Researcher: The target is an HMA domain-containing protein from Alphaproteobacteria: MEDRGVTTMQFLVPDMTCGSCVKHVREAITALDSSATVEADTVERKISVSTTALQADVEKALADDGYPVTAI

The starting antibody Fv, numbered sequentially along its heavy (H:) and light (L:) chains, is: VH: EVQLVESGGGLVQPGRSLRLSCTASGFTLSEYDMDWVRQAPGKGLEWVAEIFDLLHGSHTEYAESVKGRFTISRDDSKSIVYLQMNSLRTEDTALYYCTRQLGGVGGKFGVPNENVWGKGTTVTVSS VL: DIQMTQSPSSVSASVGDRVTITCRASQSIGKYLNWYQQKPGKAPKLLIYKANILLSGVPSRFSGSGSGTDFTLTISSLQPEDFASYFCQQRADDHYTFGGGTKVEME

The two are predicted to dock like this:
Amino acid sequence: MEDRGVTTMQFLVPDMTCGSCVKHVREAITALDSSATVEADTVERKISVSTTALQADVEKALADDGYPVTAI
Amino acid sequence: EVQLVESGGGLVQPGRSLRLSCTASGFTLSEYDMDWVRQAPGKGLEWVAEIFDLLHGSHTEYAESVKGRFTISRDDSKSIVYLQMNSLRTEDTALYYCTRQLGGVGGKFGVPNENVWGKGTTVTVSS
Amino acid sequence: DIQMTQSPSSVSASVGDRVTITCRASQSIGKYLNWYQQKPGKAPKLLIYKANILLSGVPSRFSGSGSGTDFTLTISSLQPEDFASYFCQQRADDHYTFGGGTKVEME
Repeated sequence: MEDRGVTTMQFLVPDMTCGSCVKHVREAITALDSSATVEADTVERKISVSTTALQADVEKALADDGYPVTAI
Repeated sequence: EVQLVESGGGLVQPGRSLRLSCTASGFTLSEYDMDWVRQAPGKGLEWVAEIFDLLHGSHTEYAESVKGRFTISRDDSKSIVYLQMNSLRTEDTALYYCTRQLGGVGGKFGVPNENVWGKGTTVTVSS
Repeated sequence: DIQMTQSPSSVSASVGDRVTITCRASQSIGKYLNWYQQKPGKAPKLLIYKANILLSGVPSRFSGSGSGTDFTLTISSLQPEDFASYFCQQRADDHYTFGGGTKVEME
């Protein structure tokens, strides 16, 4: 049986420019889903998220913390 | 229980060096960001340095006033955070606190982990 | 570095008073501002995280507000144990500057 409800999402995160920014982004996502994984690339300003949370909820949580995103 | 104990402070002349230690117990040091914060006598708080948790590559950052002179590091196997302070100046005179930051690998949804501080160790730089 | 301007530097107040402390950042820090309490001879204690989140065990008379550059800590009805110094700290970038502090002392 595969992992039910886990999906992988990718986003551009233009405002993720520093190490603290990565930590803020990860915190916002793990607040929704404590088992979520986040891979971040501050050069490309991209993240890859594996989570049971809905994409819309992830987008809202990030935007509310000052990191509006674009799904890719 | 979570505890931080600073040591290595003392009286030194300007231009000399000191190494502070922060011994951690009750938690896995590699999972947390760790900061040094100082407070000059009768003055406010000044952030000095941070070392990120291991997941974030143990990246280090420094206040502009100490960059190039101070080095933060840690030995996770011994559960110790260090602050190597070179080329000390009278302005570096302060009580130095080690503090465990919120978040890191051990952070939890909606309720940050305890922000924990040690009692501090005093550094006096005087001729 | 982001400068944090905290005011007032001190306030004399009585038990039961409403106390308001402000911090202004030299550039936007979003919501990434913490408030600390420090009593004489003791290490600082975090009260408020990310501008308005009270840590567990912090009394509800403490509240934080603001975003961007202007932030406020409010004690709605001052208690004897609240006479202390208060500091803001921004954690938006990698250089976590503190405000200059506010000493709340008994009238």

All structures and binding effects here are computed, not measured.

Estimate whether L:Lys50→Val with L:Ala92→Tyr improves, impairs, or maintains binding. The lysine salt-bridges target Asp65; the alanine grazes target Cys18, Ser20 and His24.

Modeller: It likely impairs binding severely. No reliable pose emerges; the lost charge or added bulk could be responsible.

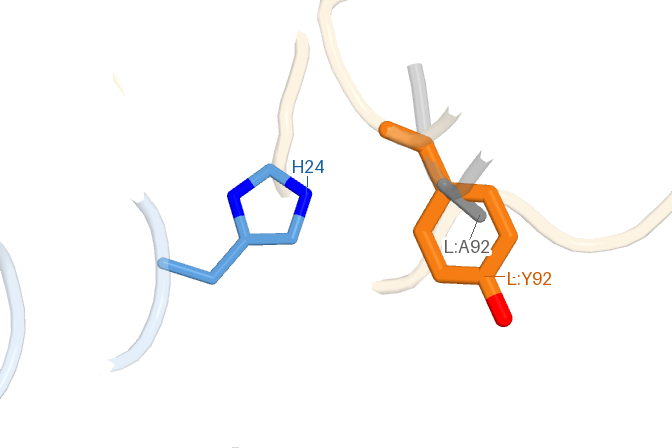
L:Ala92→Tyr near target His24, with the old side chain gray, the new orange and target residues blue. Only one of the repeated predictions is pictured each time, with dashes for its possible hydrogen bonds; some don't hold up in repeat predictions, and the text doesn't count them.

Researcher: Is H:Phe52→Leu with L:Tyr49→Pro a downgrade from the running best? The phenylalanine rests against target Gly19 and Lys23; the framework tyrosine hydrogen-bonds to target Glu27.

Modeller: Yes, a predicted downgrade, with no dependable pose. Leucine may pack less well, and proline cannot donate that bond.

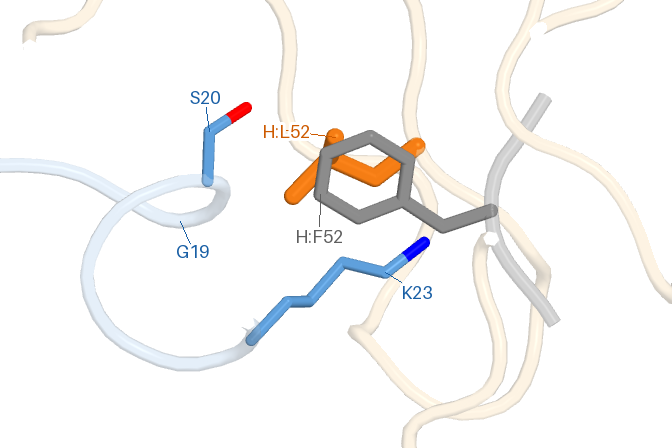
H:Phe52→Leu near target Gly19, Ser20 and Lys23.

Researcher: Should H:Leu55→Pro with L:Tyr32→Gly go forward? The leucine brushes target Arg26. The tyrosine, in CDR-L1, lies against target His24 and Tyr67 and hydrogen-bonds to target Asp65's backbone.

Modeller: No; predicted binding is badly undermined. Placement becomes uncertain, plausibly through losing the ring, though proline may contribute.

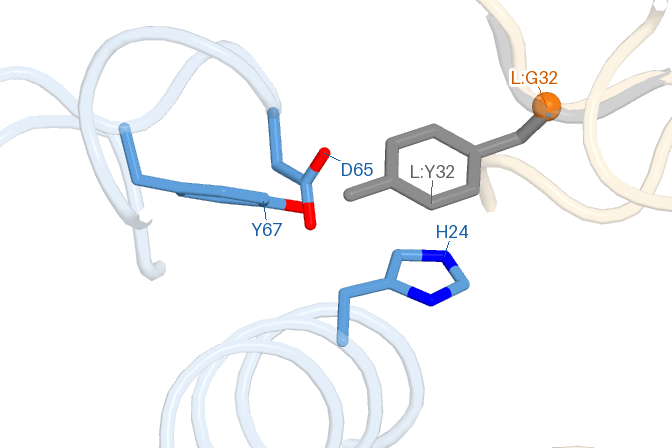
L:Tyr32→Gly laid onto the earlier pose, with target His24, Asp65 and Tyr67.

Researcher: Is H:His56→Trp with L:Asp94→Met an improvement or a regression? The histidine contacts target Lys23 and hydrogen-bonds to Arg26; the aspartate contacts target Cys18 and hydrogen-bonds to Ser20's backbone and side chain.

Modeller: A large predicted regression, without a trustworthy pose. Both larger, greasier replacements may disrupt polar contacts.

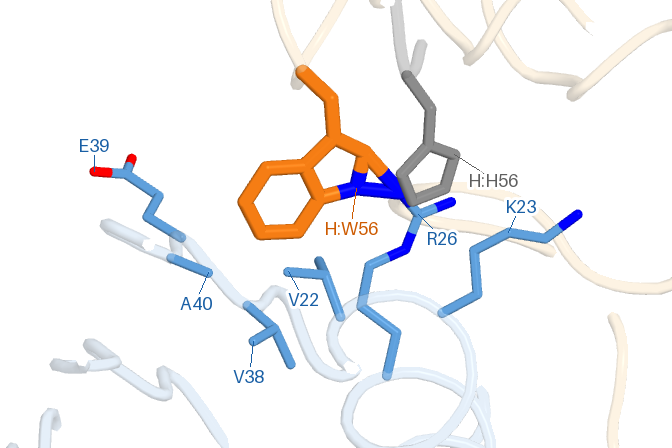
H:His56→Trp near target Val22, Lys23, Arg26 and Glu39.

Researcher: Give me a call on L:Gly30→Met: keep, cut, or indifferent? This CDR-L1 glycine has no stable target contact.

Modeller: Keep; predicted binding improves, making this the running best. Methionine reaches target Gly66, probably burying additional surface.

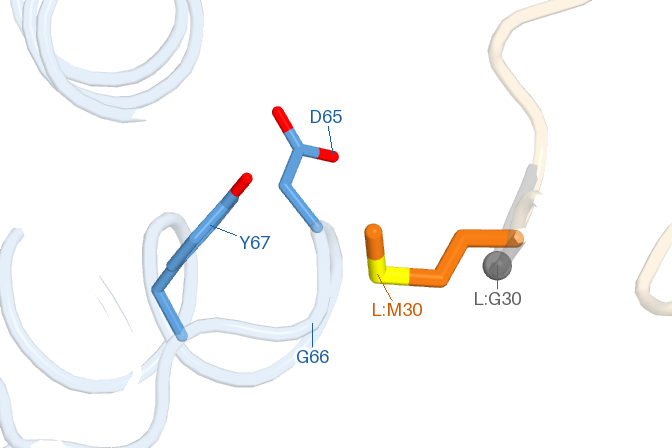
L:Gly30→Met near target Asp65, Gly66 and Tyr67.

Researcher: In which direction does L:Tyr32→Phe with L:Ala92→His push binding? The tyrosine engages target His24, Tyr67 and Asp65's backbone; the alanine skims target Ser20 and His24.

Modeller: Nowhere; predicted binding stays put, so neither is kept. Phenylalanine loses the hydrogen bond but packs against all three residues, while the histidine adds a backbone hydrogen bond to target His24. Either the hydroxyl is dispensable or that bond may compensate.

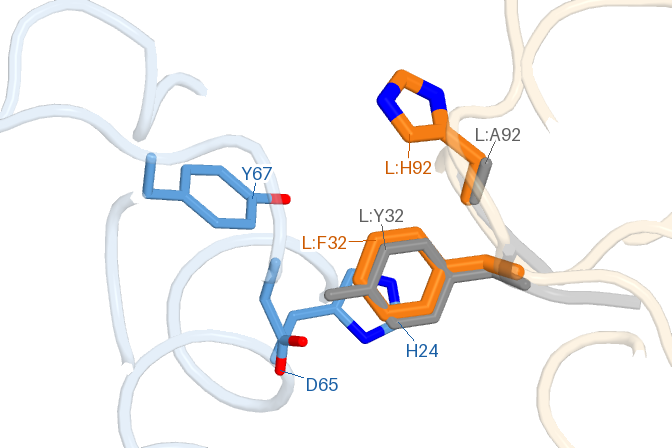
L:Tyr32→Phe and L:Ala92→His near target His24, Asp65 and Tyr67.

Researcher: Estimate the effect of H:Phe52→Asp with L:Tyr32→Leu. The first ring meets target Gly19 and Lys23; the second meets target His24, Asp65 and Tyr67.

Modeller: It likely impairs binding greatly. No convincing pose remains, perhaps because both chains lose aromatic packing.

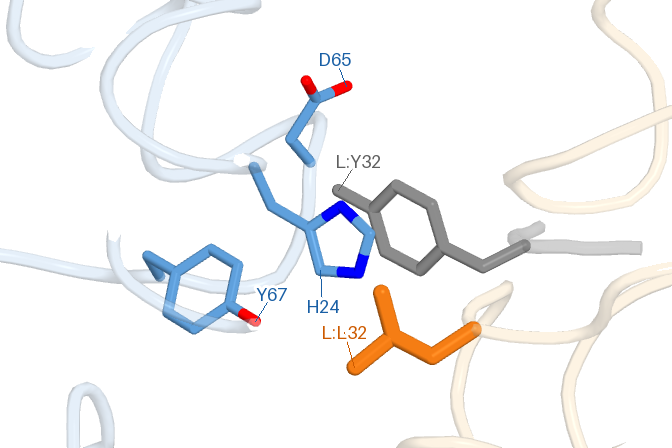
L:Tyr32→Leu near target His24, Asp65 and Tyr67.

Researcher: Is L:Tyr32→Asn alone a downgrade? It replaces the same ring against target His24 and Tyr67.

Modeller: Yes, a steep predicted downgrade, leaving the pose unresolved. A small amide can hydrogen-bond but apparently cannot replace a broad aromatic face.

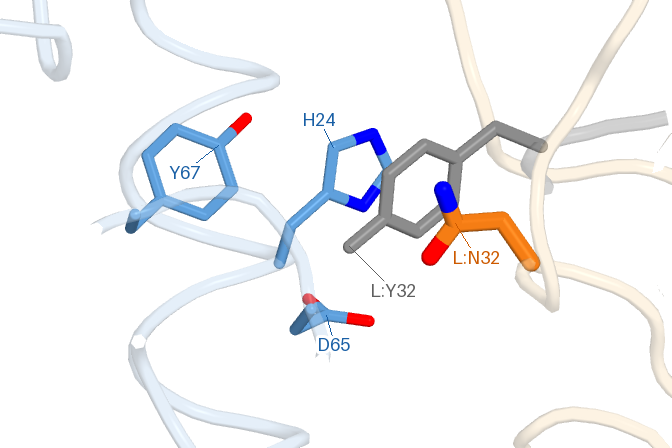
L:Tyr32→Asn near target His24, Asp65 and Tyr67.

Researcher: Should H:His56→Asp with L:Leu55→Gln go forward? The CDR-H2 histidine touches target Lys23 and Arg26; the CDR-L2 leucine has no lasting contact.

Modeller: No; the pair seems to undermine modelled binding. Neither new residue holds the target, despite its positive charges. The pose shifts: H:Leu54 meets target Val22, while L:Tyr49 loses target Glu27. The histidine may help position the antibody.

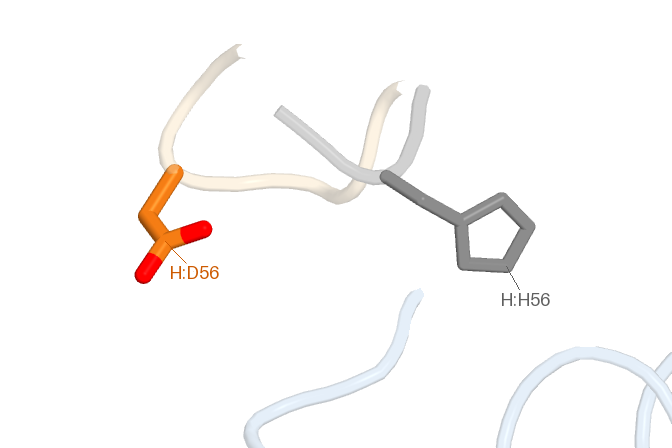
H:His56→Asp, with the old binder laid onto the new pose and no target residue near enough to draw.

Researcher: Is H:Asp33→Ala an improvement or a regression? This CDR-H1 aspartate packs against and salt-bridges target Lys23.

Modeller: Neither; it is predicted to perform on par, so aspartate stays. Alanine only grazes the lysine, suggesting the bridge adds little net benefit.

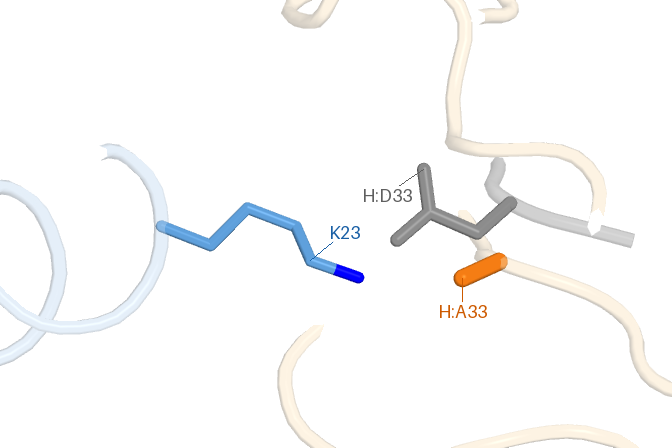
H:Asp33→Ala near target Lys23.

Researcher: Keep, cut, or indifferent on H:Glu50→Leu with L:Ile29→Val? The CDR-H2 glutamate brushes target Lys23; the CDR-L1 isoleucine makes no persistent contact.

Modeller: Keep; computed binding improves, and both join the running best. Neither replacement steadily touches the target, so contacts don't explain the gain.

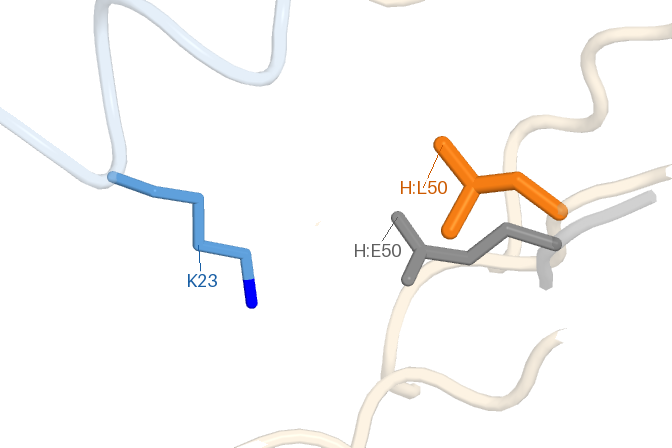
H:Glu50→Leu near target Lys23.

Researcher: Which way does L:Arg91→Val push binding? This CDR-L3 arginine hydrogen-bonds through its backbone to target His24.

Modeller: Nowhere, by prediction, so arginine stays. Valine preserves the bond, which presumably doesn't need arginine's side chain.

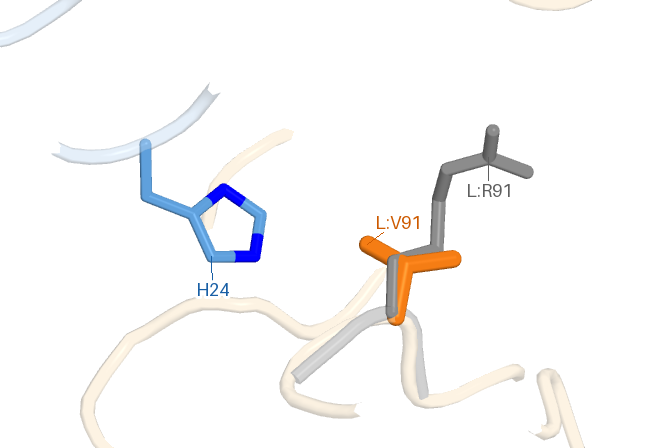
L:Arg91→Val near target His24.

Researcher: Estimate the effect of H:Asp33→Asn with L:Arg91→Thr. The aspartate bridges to target Lys23; the arginine's backbone bonds to target His24.

Modeller: It likely impairs binding. Threonine keeps the bond, but asparagine scarcely reaches target Lys23. That lysine gains a bond to H:Leu102's backbone yet loses its H:Asp53 salt bridge and packing with H:Phe52 and H:His56, which may explain the decline.

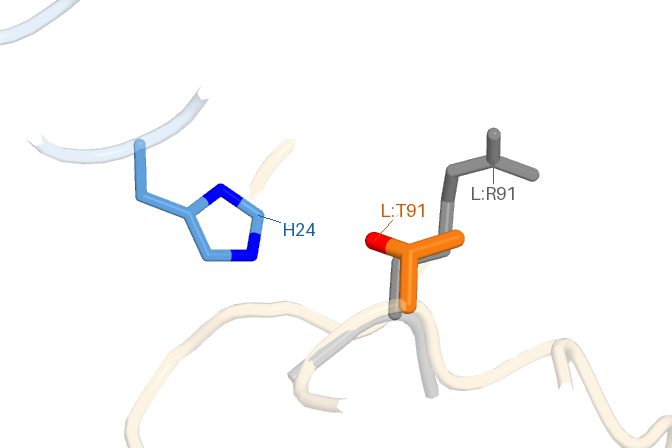
L:Arg91→Thr near target His24.

Researcher: Is L:Arg91→Tyr with L:Asp93→Asn a downgrade? The old residues' backbones bond to target His24 and Ser20, respectively.

Modeller: No, a predicted upgrade, and the new running best. Both bonds persist and tyrosine adds packing against target His24, although L:Lys31 stops packing against target Asp65. The ring may help, but this round doesn't separate the substitutions.

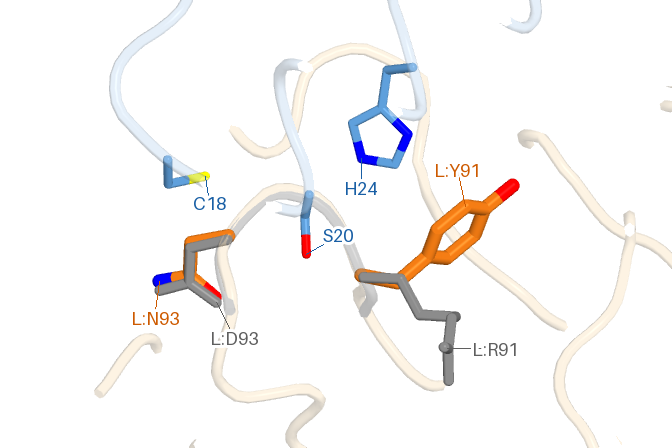
L:Arg91→Tyr and L:Asp93→Asn near target Cys18, Ser20 and His24.

Researcher: Should H:Gly110→Thr go forward? This CDR-H3 glycine lacks a consistent target contact.

Modeller: Optional; predicted binding seems unaffected, and glycine stays. Threonine finds no steady partner either, and H:Phe52 loses its packing against target Lys23 without evident cost.

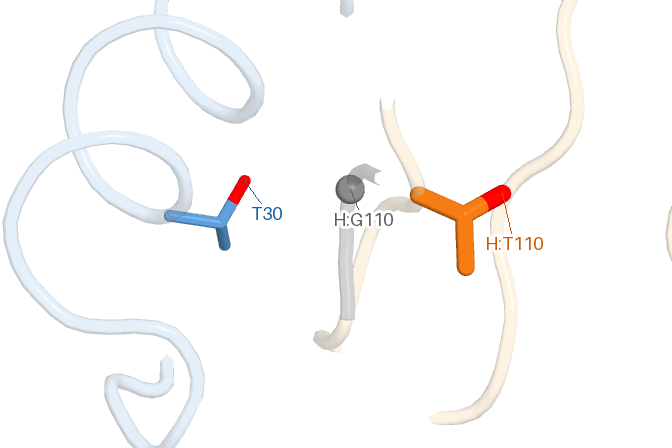
H:Gly110→Thr near target Thr30.

Researcher: Is H:Gln101→Glu with L:Tyr91→Val an improvement or a regression? The CDR-H3 glutamine has no stable contact; the tyrosine packs against and backbone-bonds to target His24.

Modeller: A predicted regression. Valine retains only the bond, and glutamate makes no lasting contact. Lost packing, the added charge, or both could be responsible.

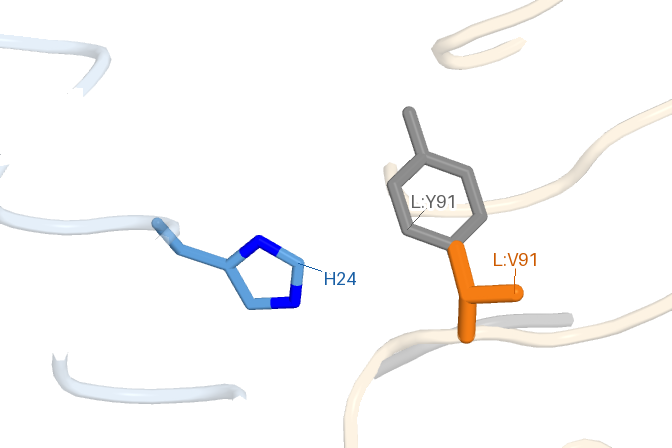
L:Tyr91→Val near target His24.

Researcher: In which direction does H:Gln101→Glu with H:Gly110→Thr push binding? Neither old residue steadily touches the target.

Modeller: Downward, by prediction. Threonine stays unengaged, while glutamate salt-bridges target Lys23 in a shifted pose. H:His56, L:Tyr49 and L:Tyr91 gain packing, but the lysine loses contacts with H:Asp33, H:Phe52 and H:Asp53. Since threonine alone is neutral, glutamate is the likelier cause.

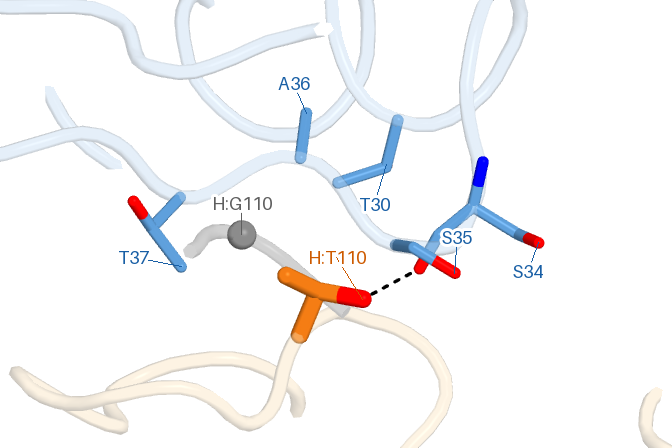
H:Gly110→Thr near target Thr30 and Ser34 through Thr37, with the old binder laid onto the new pose.

Researcher: Keep, cut, or indifferent on L:Tyr32→Leu alone? The tyrosine lies against target His24 and Tyr67 and bonds to Asp65's backbone.

Modeller: Cut; predicted binding worsens sharply. Leucine touches only target His24, suggesting that hydrophobicity cannot replace the ring's reach and shape.

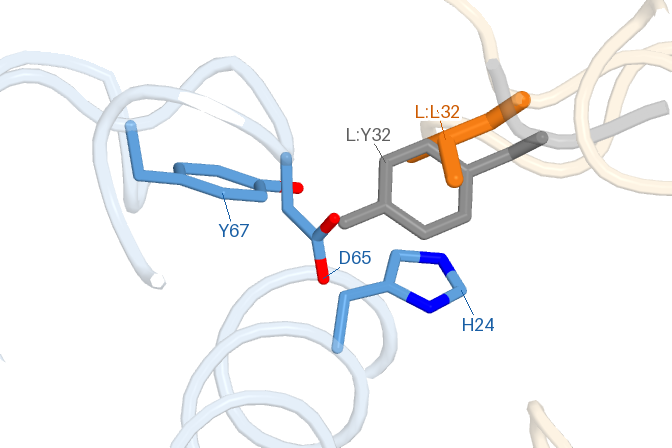
L:Tyr32→Leu near target His24, Asp65 and Tyr67.

Researcher: Which design is best overall?

Modeller: The one carrying H:Glu50→Leu, L:Ile29→Val, L:Gly30→Met, L:Arg91→Tyr and L:Asp93→Asn. It is predicted to bind far better than the start, with moderate confidence in its interface: VH: EVQLVESGGGLVQPGRSLRLSCTASGFTLSEYDMDWVRQAPGKGLEWVALIFDLLHGSHTEYAESVKGRFTISRDDSKSIVYLQMNSLRTEDTALYYCTRQLGGVGGKFGVPNENVWGKGTTVTVSS VL: DIQMTQSPSSVSASVGDRVTITCRASQSVMKYLNWYQQKPGKAPKLLIYKANILLSGVPSRFSGSGSGTDFTLTISSLQPEDFASYFCQQYANDHYTFGGGTKVEME

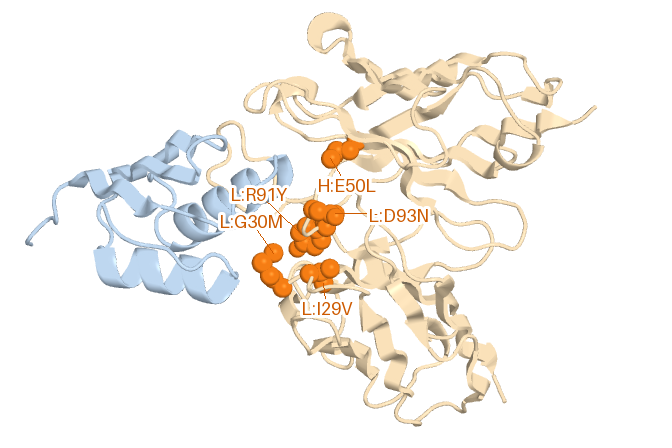
The final complex, target pale blue and binder pale orange, with side chains differing from the start as orange spheres.

Researcher: What does this target want from a binder?

Modeller: The predictions most clearly favor an aromatic ring at L:32, against target His24 and Tyr67, and methionine at L:30, against target Gly66 and Tyr67. They also favor L:Tyr91 with L:Asn93, and H:Leu50 with L:Val29, though only as pairs.

The modelled interface also uses ringed H:Phe52 and H:His56 around target Lys23, acidic H:Asp53 bridging that lysine, basic L:Lys50 opposite target Asp65, and hydrogen bonds from L:Asp94 and L:Tyr96 to target Ser20; their individual worth is unresolved. H:Asp33 tolerates alanine.

The predictions argue against small or aliphatic residues at L:32 and, less firmly, against glutamate at H:101 or replacing H:Phe52 or H:His56.